The target is a Nudix hydrolase domain-containing protein from Candidatus Falkowbacteria.

Target sequence: MKENLTKVAFVYLQKDNKVLLLQEGGQLALGLWCVPGGHVDEGESFEQAAIRETVEESGYQVSLEKIIYQSLISNTEYKGGPRDTKEVELVIFKGVIIGGELKIDDQALDLKWFTKEEATKLPLRWGLLKNLILNN

Starting minibinder sequence: SSENEKVAGEIEELIEQIIRKFRERQAREGGGDPNHPDRIRARLRRFAKDAADNLEELEELRDALEGVLPQA

This is the structural model for those sequences.
């Protein structure tokens, strides 16, 4: 049933050969680094959620170029869904900054631009992020 | 228990180290919300309070906080 599926949307941002990552402050992923994003609200598209969450978590207004990752993953791998969620539909967009200024969200421990080399050495929230960073 | 209290003490020390490093970075780079480190401290202390009676959870929190600290 769809009630055990959570939908999430994230945005990969690259500027001057660096990737924007935030350090999670939530209990399940505490200290791990991830791209901006979060849950898709009722009545919201993946695209709308990705844009909304990115401005909330990074301060940047973005447009979306394309999907660069889309899969079902377990809630255990996701590290952030409601306890009764079995699977998470994870969509990651490649985005372009069109406005705003870098501003850390109250829930995050840190928000920084990293070179790809630096980023792949971080404790990343999901294993898939390393390949995503290297291939984009 | 005595072991829970010991790990909780280690967690408190880690929290203060994290907050000190965050404040030093803010001072060096300028800008940012001056109240953000205090909100982080409060949230981390809430996690520790919630885990106080569960040693495994305390140890997991300690390990996560050790990973947050920047390397020298």
């Amino acid at each position: 049933m769809k009630e055990n599926l959570t939908k999430v949307a994230f945005v990969y941002l690259q500027k001057d050969n660096k990737v924007l990552l935030l350090q999670e402050g939530g209990q399940l992923a505490l200290g791990l680094w991830c791209v901006p994003g979060g849950h898709v609200d009722e009545g919201e598209s993946f695209e709308q959620a990705a844009i909304r969450e990115t401005v909330e978590e990074s301060g940047y207004q973005v447009s979306l170029e394309k999907i660069i990752y889309q899969s079902l993953i377990s809630n255990t791998e996701y590290k952030g869904g409601p306890r009764d969620t079995k699977e998470v539909e994870l969509v990651i967009f490649k985005g372009v900054i069109i406005g705003g200024e870098l501003k850390i969200d109250d829930q995050a421990l840190d928000l920084k631009w990293f070179t790809k080399e630096e980023a792949t050495k971080l404790p990343l929230r999901w294993g898939l992020l390393k390949n995503l960073i290297l291939n984009n | 228990s005595s072991e829970n209290e010991k790990v909780a003490g280690e967690i408190e020390e880690l929290i203060e180290q994290i907050i000190r490093k965050f404040r030093e970075r803010q001072a060096r780079e300028g800008g940012g919300d001056p109240n953000h480190p205090d909100r982080i401290r409060a949230r981390l202390r809430r996690f520790a309070k919630d885990a106080a009676d569960n040693l495994e959870e305390l140890e997991e929190l300690r390990d996560a906080l050790e990973g947050v600290l920047p390397q020298a």

Every structure and outcome here is a computed prediction, not a laboratory measurement.

True or false: the binder mutant R25Q/I40L is predicted to outperform the starting design, our first reference? False, it underperforms. In the reference, R25 on helix 1 forms a salt bridge with target D110, and I40 on helix 2 rests against target L109. The mutant cannot be placed reliably on the target. Either the lost charge or the reshaped hydrophobic side chain could be responsible.

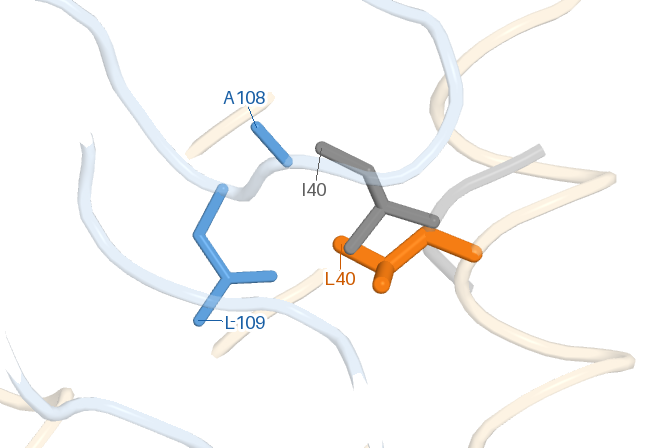
I40L beside target A108 and L109, with the old side chain gray, the new one orange and target residues blue. These views use one predicted model apiece and draw its polar contacts as dashes; the text goes by what most predictions agree on, which may be fewer bonds.

What is your verdict on E10Q/F47Y: tighter, looser or the same predicted binding? Tighter. On helix 2, F47 lies against target G26, Q27 and L30; tyrosine keeps the Q27 contact and hydrogen-bonds to the target's G25 backbone. Binder H36 gains a backbone hydrogen bond to target L109, and binder Q71 engages target W33 and P123. Position 10 makes no lasting contact, though neither substitution can take sole credit. Both carry into the new reference.

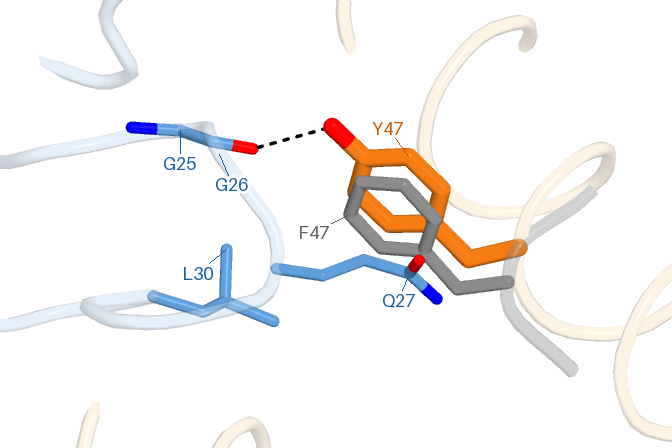
F47Y beside target G25, G26, Q27 and L30.

Where does H36V/V68L belong: predicted stronger binder, weaker binder or no change? Weaker, by a wide margin. H36 on helix 2 touches target I104 and D106 and hydrogen-bonds to the backbone of A108 and L109, while V68 on helix 3 meets target L109. The mutant has no dependable bound arrangement. Valine cannot make side-chain hydrogen bonds and leucine may crowd its neighbors, but the two effects are not separated.

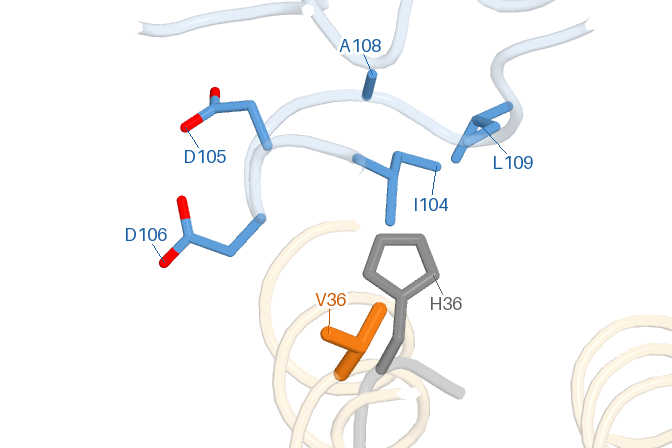
H36V beside target I104, D105, D106, A108 and L109.

True or false: with L44F/P70A, predicted binding falls short of the reference? False, it is far better. L44 on helix 2 touches target L30, whereas phenylalanine reaches both L30 and L109. Binder R25 also gains a hydrogen bond to the target's L109 backbone as binder H36 loses one. Position 70 has no consistent contact, so a ring spanning both leucines is the likelier, though unisolated, cause. This mutant becomes the reference.

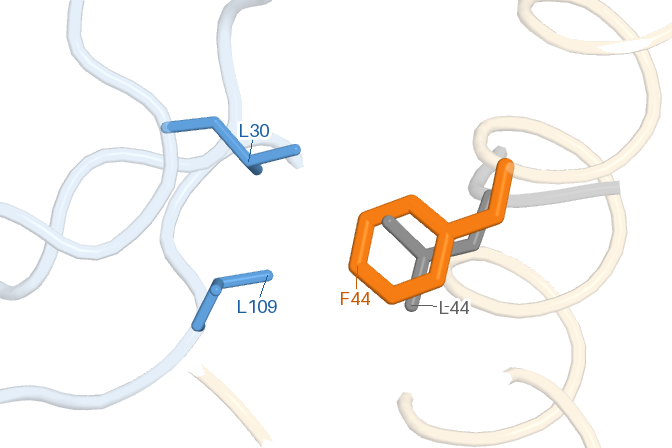
L44F beside target L30 and L109.

A basic question: what does Y47V/E66R do to predicted affinity? It reduces it sharply. Valine still touches target Q27 but loses tyrosine's hydrogen bond to the G25 backbone, and binder R25 and H36 shed some contacts too. Position 66 on helix 3 has no regular target partner in either form. A short, branched side chain probably covers this glycine-rich target loop less well than a flat ring.

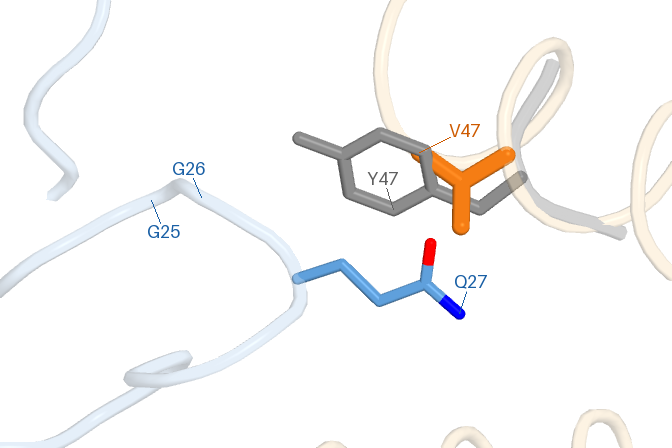
Y47V beside target G25, G26 and Q27.

Which is expected to bind more tightly, I11L/Y47V or the reference? The reference, by far. Again valine keeps target Q27 and gives up the bond to G25, while position 11 on helix 1 stays out of steady contact. Two large losses with different companion substitutions point toward the shared Y47V.

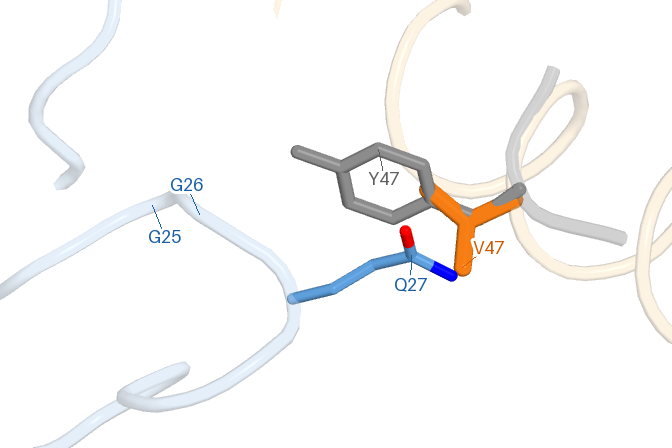
Y47V with target loop residues G25, G26 and Q27.

True or false: Y47M/L65R should outperform the reference in modelled binding? False, it falls far behind. No trustworthy placement emerges, so the new contacts are unknown. Methionine removes the ring beside target G25 and Q27, and arginine puts a charge where L65 on helix 3 grazes the hydrophobic target L30. Either could hurt.

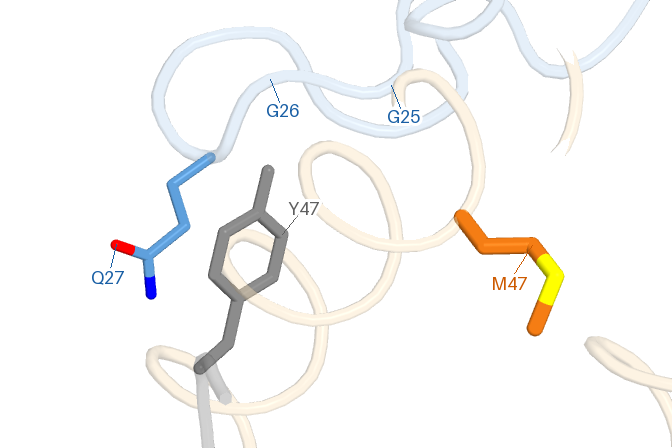
Y47M, laid onto the earlier design's pose, beside target G25, G26 and Q27.

Your verdict on H36N: is computed binding tighter, looser or the same? About the same, so the reference stands. Histidine lies against target I104, D106 and L109 and bonds to the A108 backbone; asparagine holds none of these steadily. The contacts do not explain the tie, which cautions against blaming the earlier H36V/V68L result on histidine's lost bonds alone.

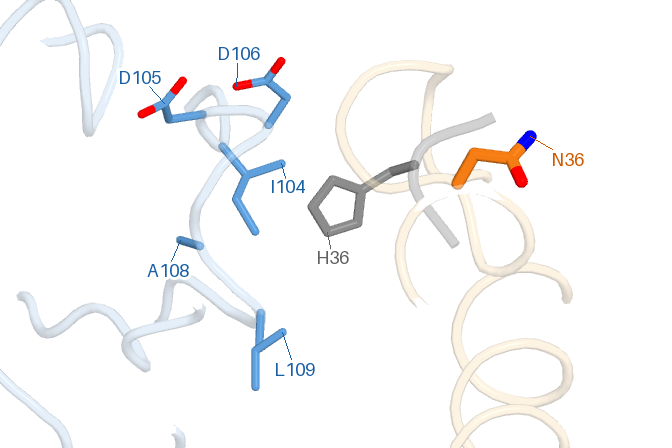
H36N beside target I104, D105, D106, A108 and L109.

Which bin takes R39P/L61H: predicted stronger, weaker or unchanged? Weaker. R39 on helix 2 forms a salt bridge with target D106. The mutant sits differently, with proline against target L109 and H61, formerly a leucine skimming target L30, engaging target L28 and K79. Proline removes a charge and tends to disturb helices, which may contribute to the shift.

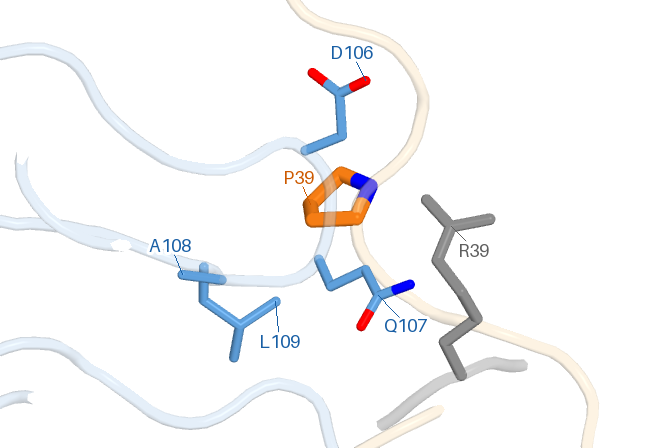
R39P, with the old binder laid onto the new pose, beside target D106, Q107, A108 and L109.

True or false: F44W/L61W is no longer predicted to bind as well as the reference? True, and the gap is large. W44 retains phenylalanine's contacts with target L30 and L109, and W61 on helix 3 now presses on target Q27 and L30. Yet binder Y47 loses its hydrogen bond to target G25. Two bulky rings may distort the fit around that loop despite the added contact.

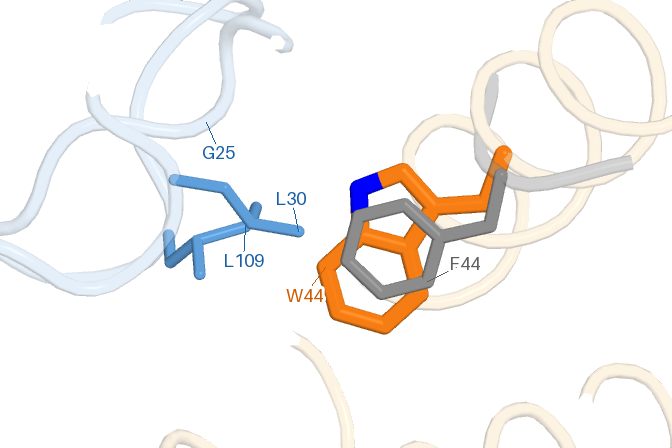
F44W beside target G25, L30 and L109.

What, simply, does L65F do to predicted affinity? It leaves it about where it was. Phenylalanine turns leucine's glancing touch on target L30 into proper packing. Perhaps binder F44 and A64 already cover that leucine well enough. The reference keeps L65.

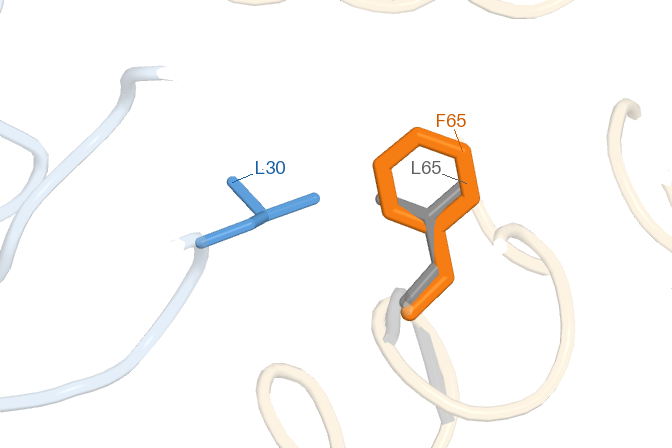
L65F beside target L30.

Which binds more tightly in the predictions, R25K/R39K or the reference? Neither, they look equivalent. K25 keeps the salt bridge to target D110, though it loses arginine's packing there and its bond to the L109 backbone. K39 preserves both packing and salt bridge with target D106. Positive charge seems to be what counts at these positions. The reference retains its arginines.

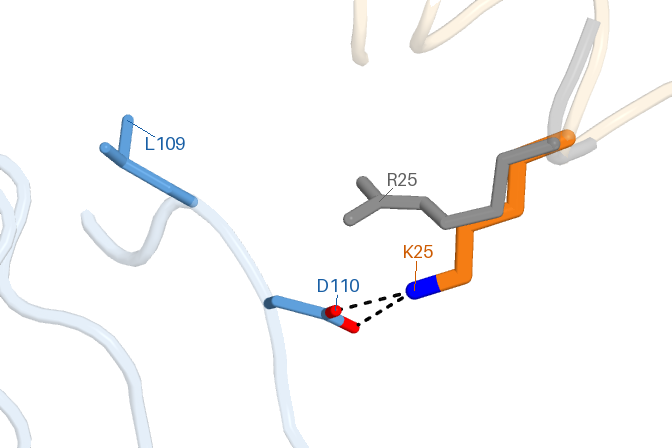
R25K beside target L109 and D110.

True or false: R25Y is expected to outperform the reference? False, it does worse. Tyrosine leans on target K112, giving up the salt bridge with D110 and the bond to the L109 backbone, and binder F22 loses contact with target L109. Since lysine is tolerated here, the missing charge is a plausible cause.

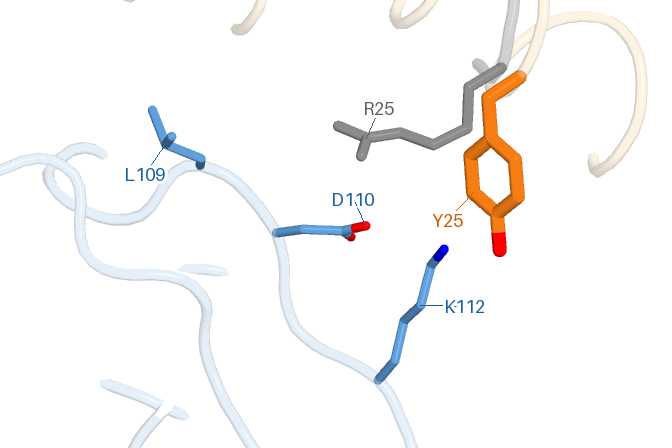
R25Y beside target L109, D110 and K112.

How do you call H36R: tighter, looser or the same in predicted binding? Tighter. Arginine keeps histidine's contact with target I104 and its bond to the A108 backbone, and trades packing on D106 and L109 for a salt bridge with D106. Binder Y47 also settles against target G26. As neutral asparagine only ties with histidine, the gain plausibly comes from placing a positive charge by this acidic loop. H36R joins the reference.

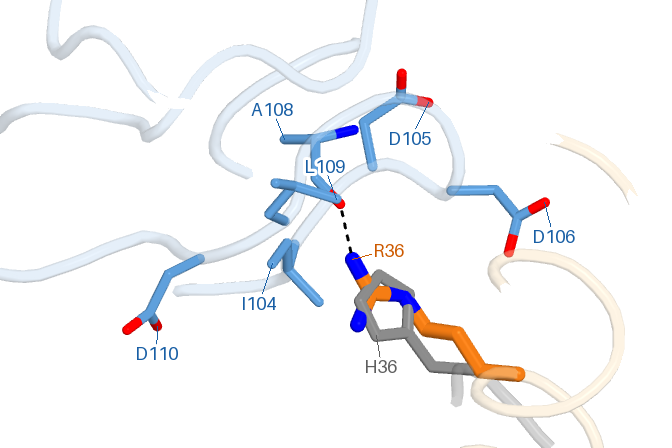
H36R beside target I104, D105, D106, A108, L109 and D110.

How would you sort Y47F: predicted stronger binder, weaker binder or no change? No real change, and tyrosine stays. In this reference Y47 hydrogen-bonds to the backbone of target G25 and Q27. Phenylalanine loses those bonds but still covers target G26, Q27 and L30, while binder R43 picks up the target's G25 backbone. The ring appears to matter more than the hydroxyl, so the earlier E10Q/F47Y gain cannot safely be assigned to tyrosine's hydrogen bond.

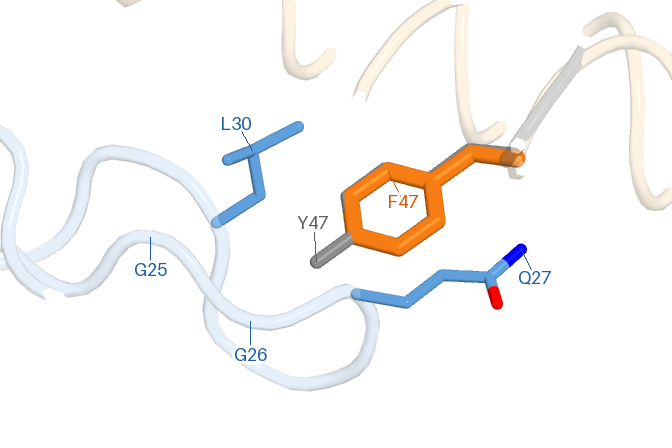
Y47F beside target G25, G26, Q27 and L30.

True or false: R43I/L61N no longer matches the reference in modelled binding? True, it is much weaker. R43 on helix 2 lies along target Q107 and bonds to the backbone of D106 and Q107; isoleucine merely brushes target G25 and D106. Binder F22 and I40 also leave target L109, and binder R36 loses its salt bridge. Position 61 skims target L30 either way, making the loss of arginine the stronger suspect.

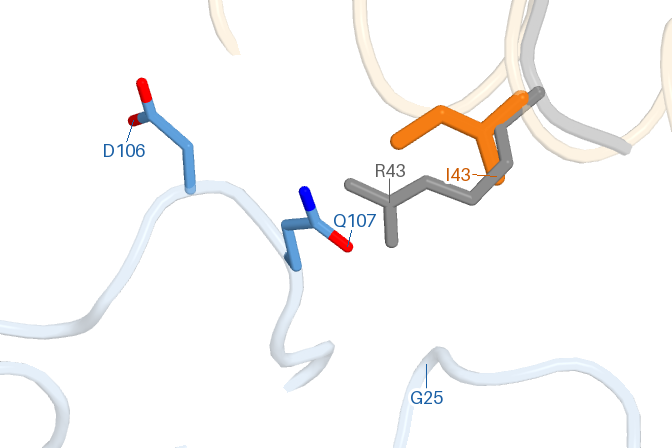
R43I beside target G25, D106 and Q107.

Forgive a plain question, but what does R25Y/R39L do to expected affinity? It lowers it. Y25 just grazes target K112 and L39 finds no stable partner, so the salt bridges to target D110 and D106 disappear. Binder R36 loses its own bridge to D106 too, while gaining a bond to the target's L109 backbone. This fits a preference for positive charge opposite the aspartates, though R39L's share is unclear.

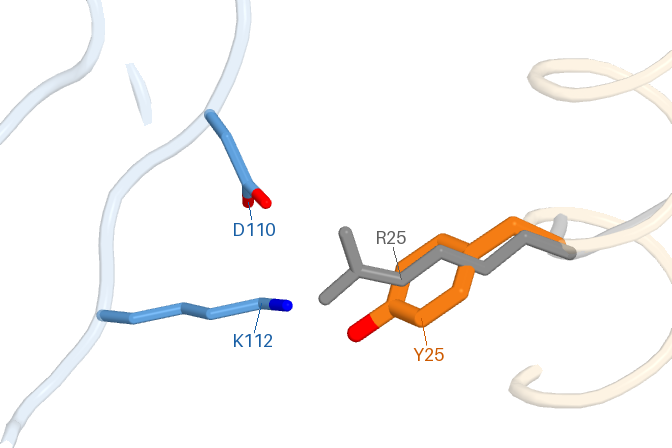
R25Y beside target D110 and K112.

Between R43H/A64S and the reference, which is predicted to hold the target more tightly? The reference. Histidine keeps none of arginine's contacts with target D106 and Q107, probably for lack of reach, and binder R36 again loses its salt bridge. Serine on helix 3 touches target L30 as alanine does, although its polarity could add a cost.

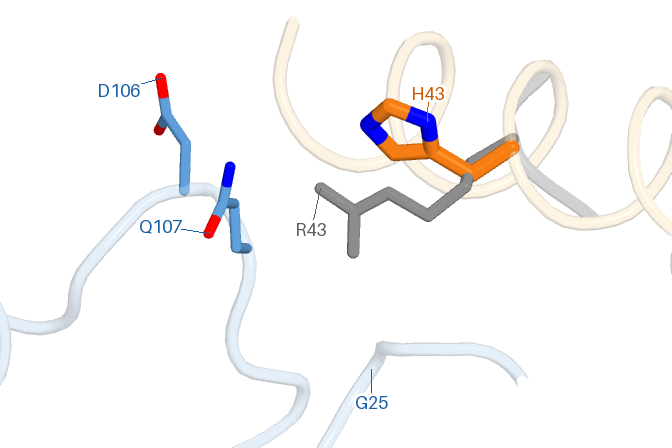
R43H beside target G25, D106 and Q107.

The best design overall carries E10Q/H36R/L44F/F47Y/P70A. It is predicted to bind far better than the starting design, with a confidently modelled interface.

Final sequence: SSENEKVAGQIEELIEQIIRKFRERQAREGGGDPNRPDRIRARFRRYAKDAADNLEELEELRDALEGVLAQA

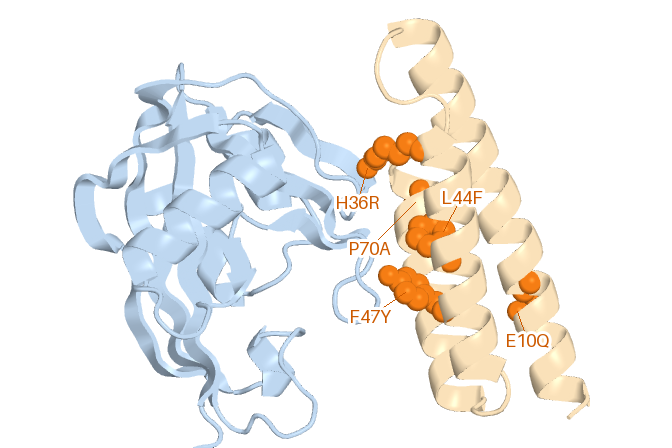
The whole final complex, with the target pale blue, the binder pale orange and side chains that differ from the start as orange spheres.

So what does this target want from a binder? The predictions favor hydrophobic cover for the target's L30 and L109. Binder F44 spans both, with F22, I40 and V68 against L109 and A64 and L65 against L30. They also favor an aromatic ring, tyrosine or phenylalanine, at binder position 47 against the target's G25 to Q27 loop. Binder Q71 adds hydrogen bonds to target G31 and W33, though its importance is untested.

Around that center, the predictions favor long, positive binder side chains: position 25 facing target D110, positions 36 and 39 facing target D106, and R43 reaching the target backbone at D106 and Q107. Lysine serves about as well as arginine at 25 and 39, and arginine does best among the residues tried at 36.

They disfavor losing the ring at binder position 47 or the charge at 25 or 43. Proline at 39, paired tryptophans at 44 and 61, arginine at 65 and the H36V/V68L combination also warrant caution, although each appears only in a double mutant, where the blame cannot be divided.